The target is a Sel1 repeat protein from Pseudomonadota: MVNDARGRAMVNLAEVAPLICVPLNREDLDFLVKADAGSADAQNDIGQLFSNAGKPKIALYWLEQAARQGHADAMQWLGRCYIGGEGVPKNKNIGFMWIAKAAAHGHVIAQAQMQDSFTFRLQQV

The starting antibody Fv, numbered sequentially along each chain, is: VH: QVQLVQSGAEVKKPGASVKVSCKAFGYTFTDYFMHWVRQAPGQGLEWVGWIFPGSGSTRYAQKFQGRVTMTRDTSISTAYMELSRLRSDDTAVYYCARADFLDIGTLDSWGQGTMVTVSS VL: DIQMTQSPSSVSASVGDRVTIACQASQYIRYALNWYQQRPGKAPQLLIYKASTLQSGVPSRFSGSGSGTDFTLTINSLQPEDFATYYCQQAYSPPVTFGGGTKLEIK

Structure prediction before any mutation:
Amino acid sequence: MVNDARGRAMVNLAEVAPLICVPLNREDLDFLVKADAGSADAQNDIGQLFSNAGKPKIALYWLEQAARQGHADAMQWLGRCYIGGEGVPKNKNIGFMWIAKAAAHGHVIAQAQMQDSFTFRLQQV
Amino acid sequence: QVQLVQSGAEVKKPGASVKVSCKAFGYTFTDYFMHWVRQAPGQGLEWVGWIFPGSGSTRYAQKFQGRVTMTRDTSISTAYMELSRLRSDDTAVYYCARADFLDIGTLDSWGQGTMVTVSS
Amino acid sequence: DIQMTQSPSSVSASVGDRVTIACQASQYIRYALNWYQQRPGKAPQLLIYKASTLQSGVPSRFSGSGSGTDFTLTINSLQPEDFATYYCQQAYSPPVTFGGGTKLEIK
């Protein structure tokens, strides 16, 4: 909880507004509270919820929070977003950096992706 | 537009080998994973393995390790699965199916299947 | 290996009915769950991926939900062409594994 006189005002309204327009059940709201409190698992879950709801820019915000805390699934999803250009301009270098980090954290699909990443990167225009 | 066309049905005796082909149309063959999945008569789906045609790298289900070889010929956009030392319980329809590099486990297009019958 | 359990193994239903099919993973797989439809004598076809995203060309009467270990495929207002076998499949970790299938039959 913030100690200043303004209370809690750390959430950007543009980042919260899409939540209002997405159907959320009680479990989703519970994850939102936990994600706002800093839970990497909850941040990843909410990020993937937004991605599945077609809100990739907001998804990236939450996935980046989880990824910075070392969440392997979030790293792998974030890497996919950069490689595919979901919510951001395509950037294979940033994308494969995140895939490599996920692989180093034991993410099995990311490990498989890294096995063929050199060939895939050379073939893409 | 994406199409996977497999070779025709095969009848084999126990102990023989079979090689099934899968020709890809309508996409860049070397940019997608190719899976092989089989289905015994009246049964469910069983994963055999995958190949990445761009590199030739493979991964096999442990059950098939040592008996299956997956290859490809990129000049004709064709993947192959060879299964050796055939047994009667290898009788199945064998499918090829592709997956996007970004979503390796999602089989978004399937071949028509190749029936392999192993009988004495 | 991640085991996928489907229920029921078969369902009898009428055109217009609402049907649900359950799929459970033996461990946490997030949203890495796909659904396939296989009509008699045909190859499987991708129906839903990432638990809830419809493949291009799939009618909106199909929907998927769930995350973690428990997933559901729902078919609203059954049509004659929907009588088929349905498979769930995890895309989280190799080896790729499928549920045992649910055969949807006309009542």

All structures and outcomes here are computed rather than measured, with each effect judged by comparing predicted interfaces.

The first mutant makes three heavy-chain substitutions in CDR-H3: F to V at position 101, L to M at position 102 and D to E at position 103. It is predicted to impair binding. Neither it nor the starting design can be placed reliably on the target, so contacts cannot explain the difference. The starting design remains the reference.

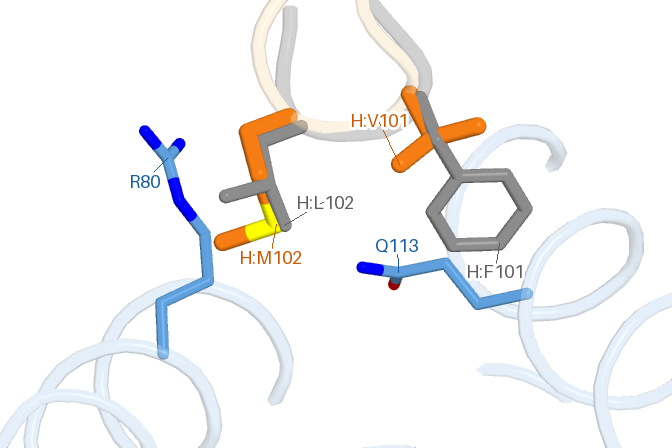
Heavy-chain F to V at position 101 and L to M at position 102 beside target R80 and Q113, with old side chains gray, new ones orange and target residues blue. These views use one predicted model apiece and draw its polar contacts as dashes; the text goes by what most predictions agree on, which may be fewer bonds.

Heavy-chain T to S at position 30 and L to D at position 102, together with light-chain Y to T at position 31, give a mutant that is expected to be a weaker binder. Its placement is again uncertain, leaving the cause unresolved.

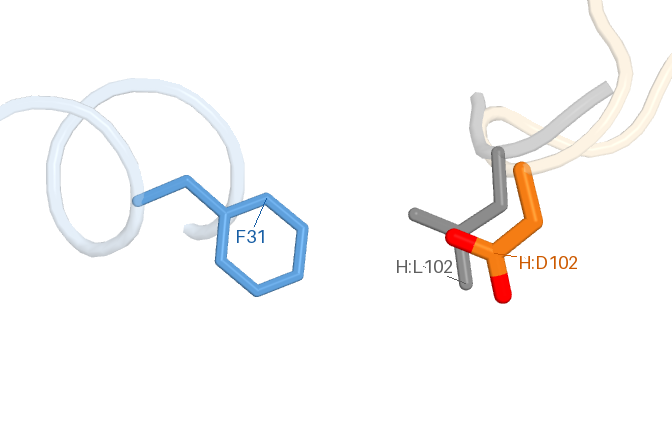
Heavy-chain L to D at position 102, with target F31.

Light-chain Y to K at position 92 is predicted to boost binding greatly. The antibody now adopts a well-defined pose, in which this CDR-L3 lysine forms a salt bridge with target D73. A flexible side chain with a hydrogen-bond donor at its tip probably suits the carboxylate better than a bulky ring does. This mutant becomes the reference.

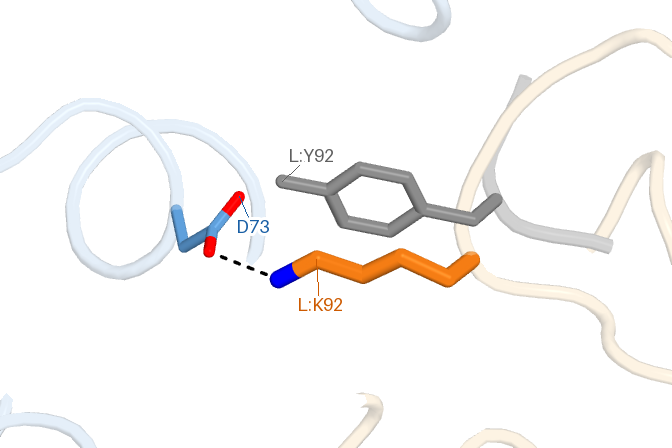
Light-chain Y to K at position 92, with target D73.

With light-chain K to S at position 50 and P to S at position 94, the predicted effect is strongly negative. In the reference, light-chain K50 in CDR-L2 only grazes target N52 and W77, while P94 in CDR-L3 rests against target V108 and I109. The mutant has no dependable pose. Serine may cover those two nonpolar residues poorly, although neither substitution is tested alone.

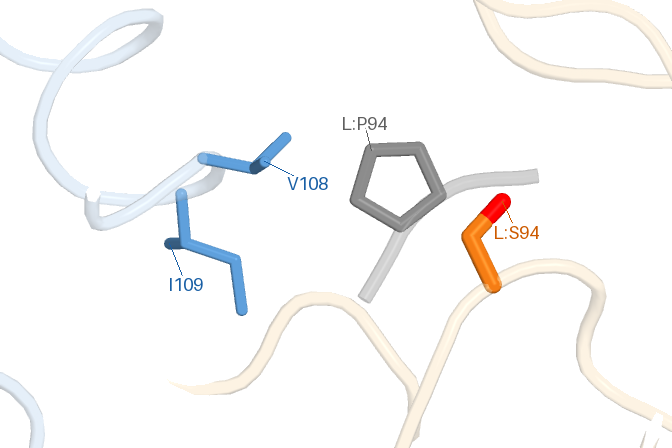
Light-chain P to S at position 94, with target V108 and I109.

Heavy-chain L to W at position 102 plus light-chain P to R at position 94 is predicted to diminish binding sharply. Heavy-chain L102 lies against target I83 and hydrogen-bonds through its backbone to target R80, an arrangement that becomes uncertain in the mutant. Tryptophan may be too large there, or arginine may bring an unwelcome charge to target V108 and I109.

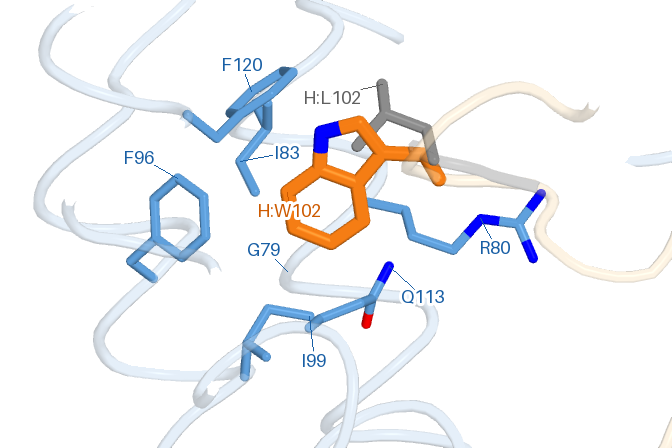
Heavy-chain L to W at position 102, with target residues including R80, I83 and F96.

The next mutant combines heavy-chain F to Q at position 33 and F to I at position 101 with light-chain P to W at position 94. The modelled interface deteriorates severely, and no clear pose remains. In the reference, heavy-chain F33 in CDR-H1 merely brushes target D116, but heavy-chain F101 nestles among target F96, Q113, D116 and F120, with a backbone hydrogen bond to Q113. Losing that ring is a plausible cause, as is crowding by the light-chain tryptophan.

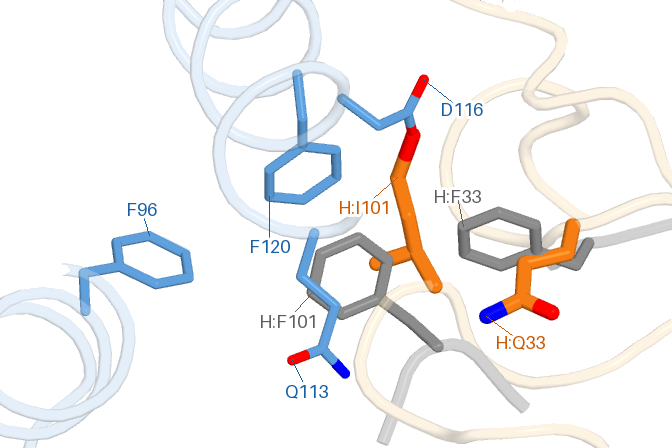
Heavy-chain F to I at position 101 and F to Q at position 33, with target F96, Q113, D116 and F120.

On its own, heavy-chain L to E at position 102 is predicted to impair binding greatly. Nearby target R80 might seem to invite an acid, but the leucine engages it through the backbone and packs against target I83. The mutant cannot be positioned with confidence, suggesting that nonpolar contact matters more here than a possible charge pair.

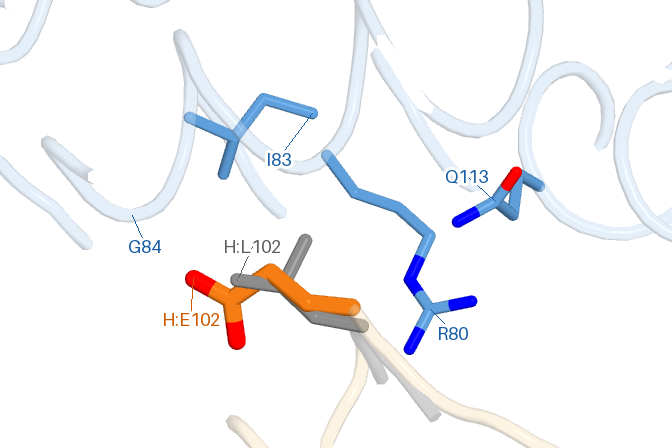
Heavy-chain L to E at position 102, with target R80, I83, G84 and Q113.

Light-chain Y to F at position 31 leaves predicted binding essentially unchanged. Either ring at this CDR-L1 position sits against target Q48, L49 and N52, so the hydroxyl appears dispensable. The reference keeps its tyrosine.

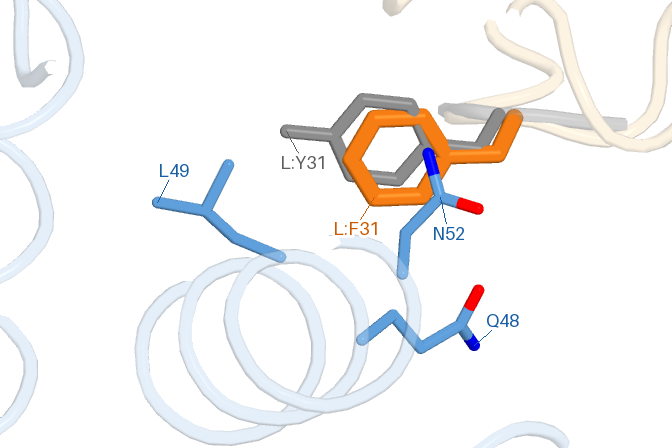
Light-chain Y to F at position 31, with target Q48, L49 and N52.

The mutant with heavy-chain S to L at position 57 is expected to be a much weaker binder. This CDR-H2 serine touches target Q115 and hydrogen-bonds to target D116. Leucine cannot make that bond and needs more room, either of which could explain why the pose becomes unreliable.

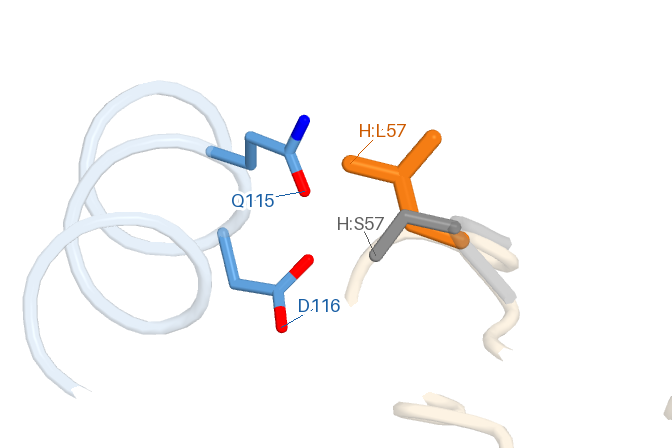
Heavy-chain S to L at position 57, with target Q115 and D116.

For heavy-chain F to H at position 52 with S to T at position 57, both in CDR-H2, the predicted effect is strongly negative. The phenylalanine lies against target D116 and F120, whereas histidine stays on D116 and hydrogen-bonds to it but gives up F120. Threonine keeps the contact with target Q115 yet loses the serine's bond to D116. Farther away, heavy-chain T30 loses both its backbone and side-chain hydrogen bonds to target Q123. The new polar contact apparently cannot offset these losses.

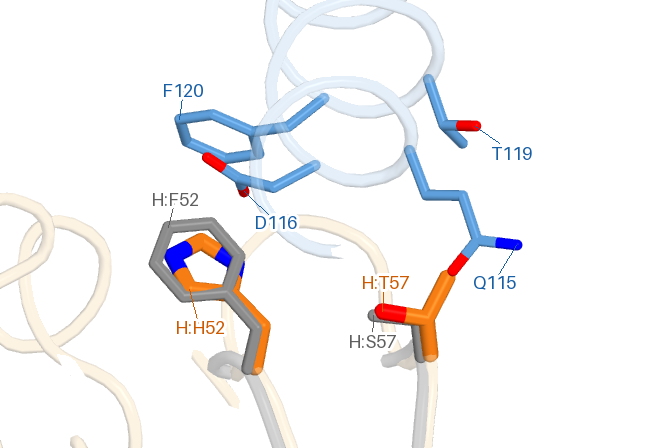
Heavy-chain F to H at position 52 and S to T at position 57, with target Q115, D116, T119 and F120.

Heavy-chain T to N at position 30 and I to W at position 104 are together predicted to diminish binding greatly. In the reference, the CDR-H1 threonine hydrogen-bonds to target Q123 and the CDR-H3 isoleucine meets target I109. The mutant finds no convincing placement. Altered hydrogen-bond geometry or the bulk of tryptophan could be responsible.

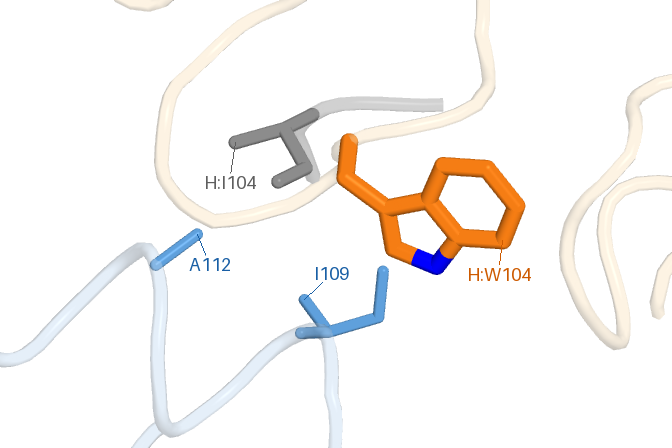
Heavy-chain I to W at position 104, with target I109 and A112.

When heavy-chain F to H at position 101 accompanies L to E at position 102, the modelled interface deteriorates sharply. Polar side chains replace the nonpolar pair facing target I83, F96 and F120, and the pose is no longer well defined. Since the glutamate is already very damaging alone, little can be concluded about the histidine.

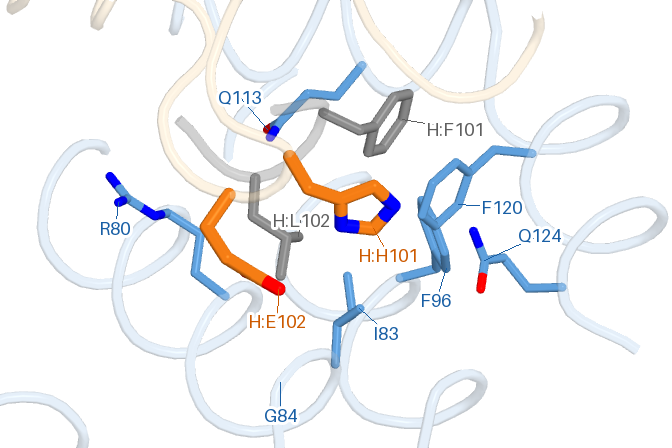
Heavy-chain F to H at position 101 and L to E at position 102, with target residues including I83, F96 and F120.

Pairing heavy-chain R to I at position 59 with light-chain Y to S at position 31 is predicted to impair binding severely. The CDR-H2 arginine makes only glancing contact with target V108, whereas the tyrosine covers target Q48, L49 and N52. Removal of the ring therefore seems the likelier reason for the mutant's uncertain placement, though the two effects cannot be separated.

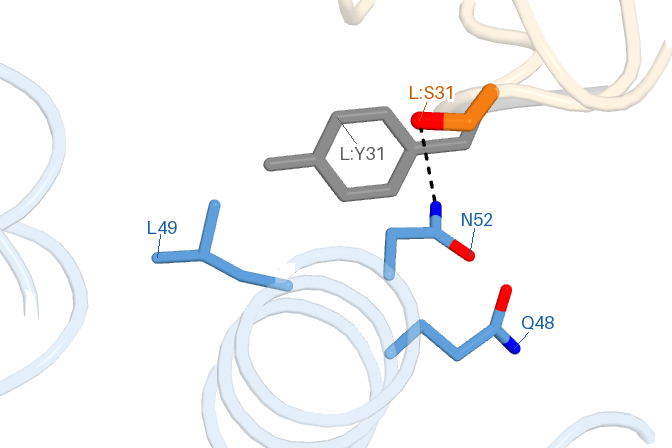
Light-chain Y to S at position 31, with target Q48, L49 and N52.

A mutant carrying heavy-chain S to K at position 55 and D to W at position 103, along with light-chain Y to K at position 31, is expected to be a far weaker binder. In the reference, heavy-chain S55 in CDR-H2 hydrogen-bonds to target D116, and heavy-chain D103 just reaches target R80. Both become much larger, while the light-chain ring against target L49 disappears. Any of these changes might account for the lack of a reliable pose.

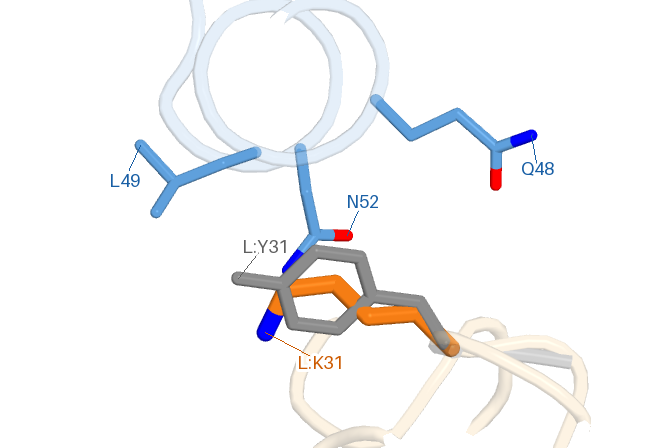
Light-chain Y to K at position 31, with target Q48, L49 and N52.

Heavy-chain F to Y at position 33 with light-chain P to L at position 94 is predicted to improve binding. Where phenylalanine hardly reaches target D116, tyrosine packs against it and hydrogen-bonds both to it and to the backbone of target A112. Leucine preserves the proline's contacts with target V108 and I109. Elsewhere, heavy-chain D31 gains contact with target F120 and heavy-chain F101 with target S117, while heavy-chain T30 loses its backbone bond to target Q123. The added hydroxyl is an attractive explanation, but the leucine may also contribute. Both substitutions enter the reference.

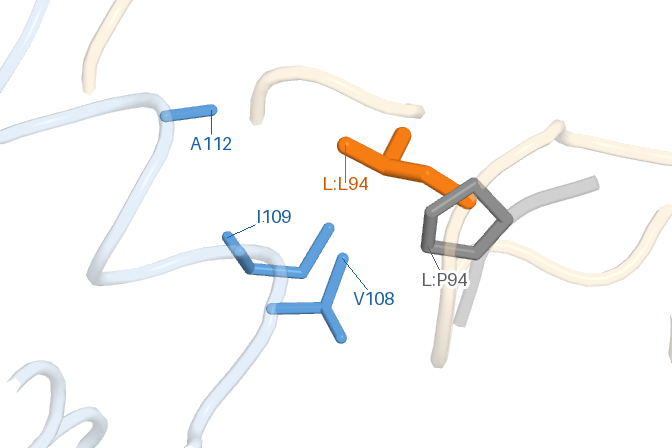
Light-chain P to L at position 94, with target V108, I109 and A112.

With heavy-chain F to Y at position 101 and light-chain Y to F at position 31 and K to Q at position 92, the predicted effect is positive. Heavy-chain Y101 retains the contacts with target F96, Q113 and F120, packs against D116 in place of S117, and adds a hydrogen bond to the backbone of Q113. Light-chain F31 keeps target Q48 and L49 but loses N52, and light-chain Q92 replaces the salt bridge to target D73 with a hydrogen bond. Heavy-chain T30 regains its backbone bond to target Q123, and heavy-chain D31 leaves target F120 to bond with Q123 as well. No single substitution can be credited, but a positive charge facing target D73 appears unnecessary in this setting. All three are kept.

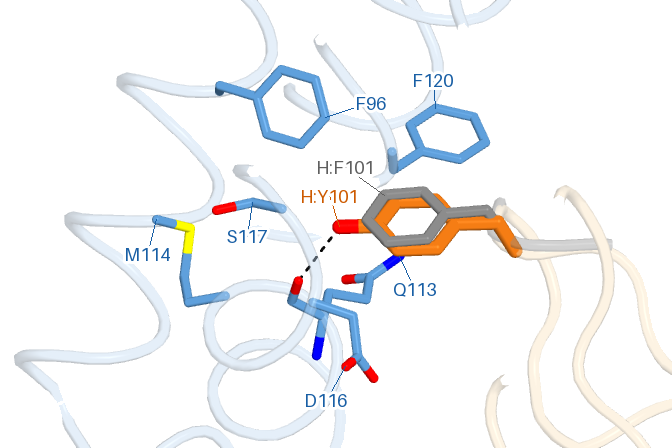
Heavy-chain F to Y at position 101, with target residues including F96, Q113, D116 and F120.

This last mutant is the best design overall, predicted to bind far better than the starting design: VH: QVQLVQSGAEVKKPGASVKVSCKAFGYTFTDYYMHWVRQAPGQGLEWVGWIFPGSGSTRYAQKFQGRVTMTRDTSISTAYMELSRLRSDDTAVYYCARADYLDIGTLDSWGQGTMVTVSS VL: DIQMTQSPSSVSASVGDRVTIACQASQYIRFALNWYQQRPGKAPQLLIYKASTLQSGVPSRFSGSGSGTDFTLTINSLQPEDFATYYCQQAQSLPVTFGGGTKLEIK

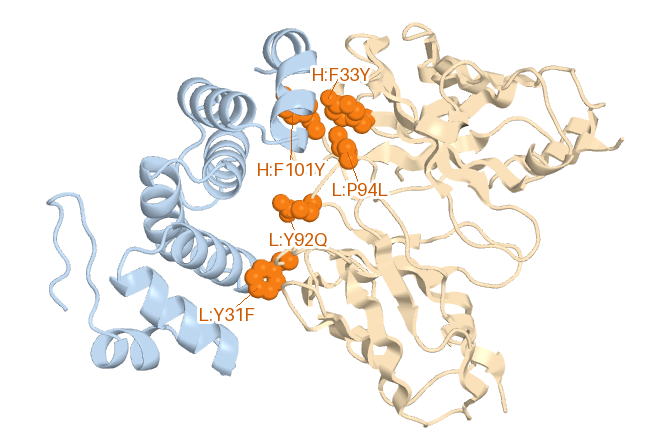
The final complex, with the target pale blue, the binder pale orange and side chains that differ from the start as orange spheres.

The predictions favor a binder that surrounds the target helix running from V108 to Q123 with aromatic packing and hydrogen bonds. At the center are heavy-chain Y101, set among target F96, Q113 and F120, and heavy-chain F52, against target D116 and F120. Target D116 appears to prefer hydroxyl partners, supplied by heavy-chain Y33 and the small S55 and S57, while heavy-chain T30 and D31 hydrogen-bond to target Q123. Nonpolar side chains of moderate size suit heavy-chain position 102 against target I83, heavy-chain position 104 against target I109, and light-chain position 94 against target V108 and I109.

Around this core, the predictions favor an aromatic ring at light-chain position 31 and a flexible hydrogen-bond donor, lysine or glutamine, at light-chain position 92. The final model also has salt bridges from heavy-chain D103 to target R80 and from light-chain R30 to target D45, though their individual worth is untested. The clearest choices to avoid are glutamate at heavy-chain position 102, leucine at heavy-chain position 57 and tyrosine at light-chain position 92. More tentatively, since the evidence comes from combined substitutions, the predictions disfavor removing the interface's aromatic rings or putting tryptophan or polar side chains at its aliphatic contacts.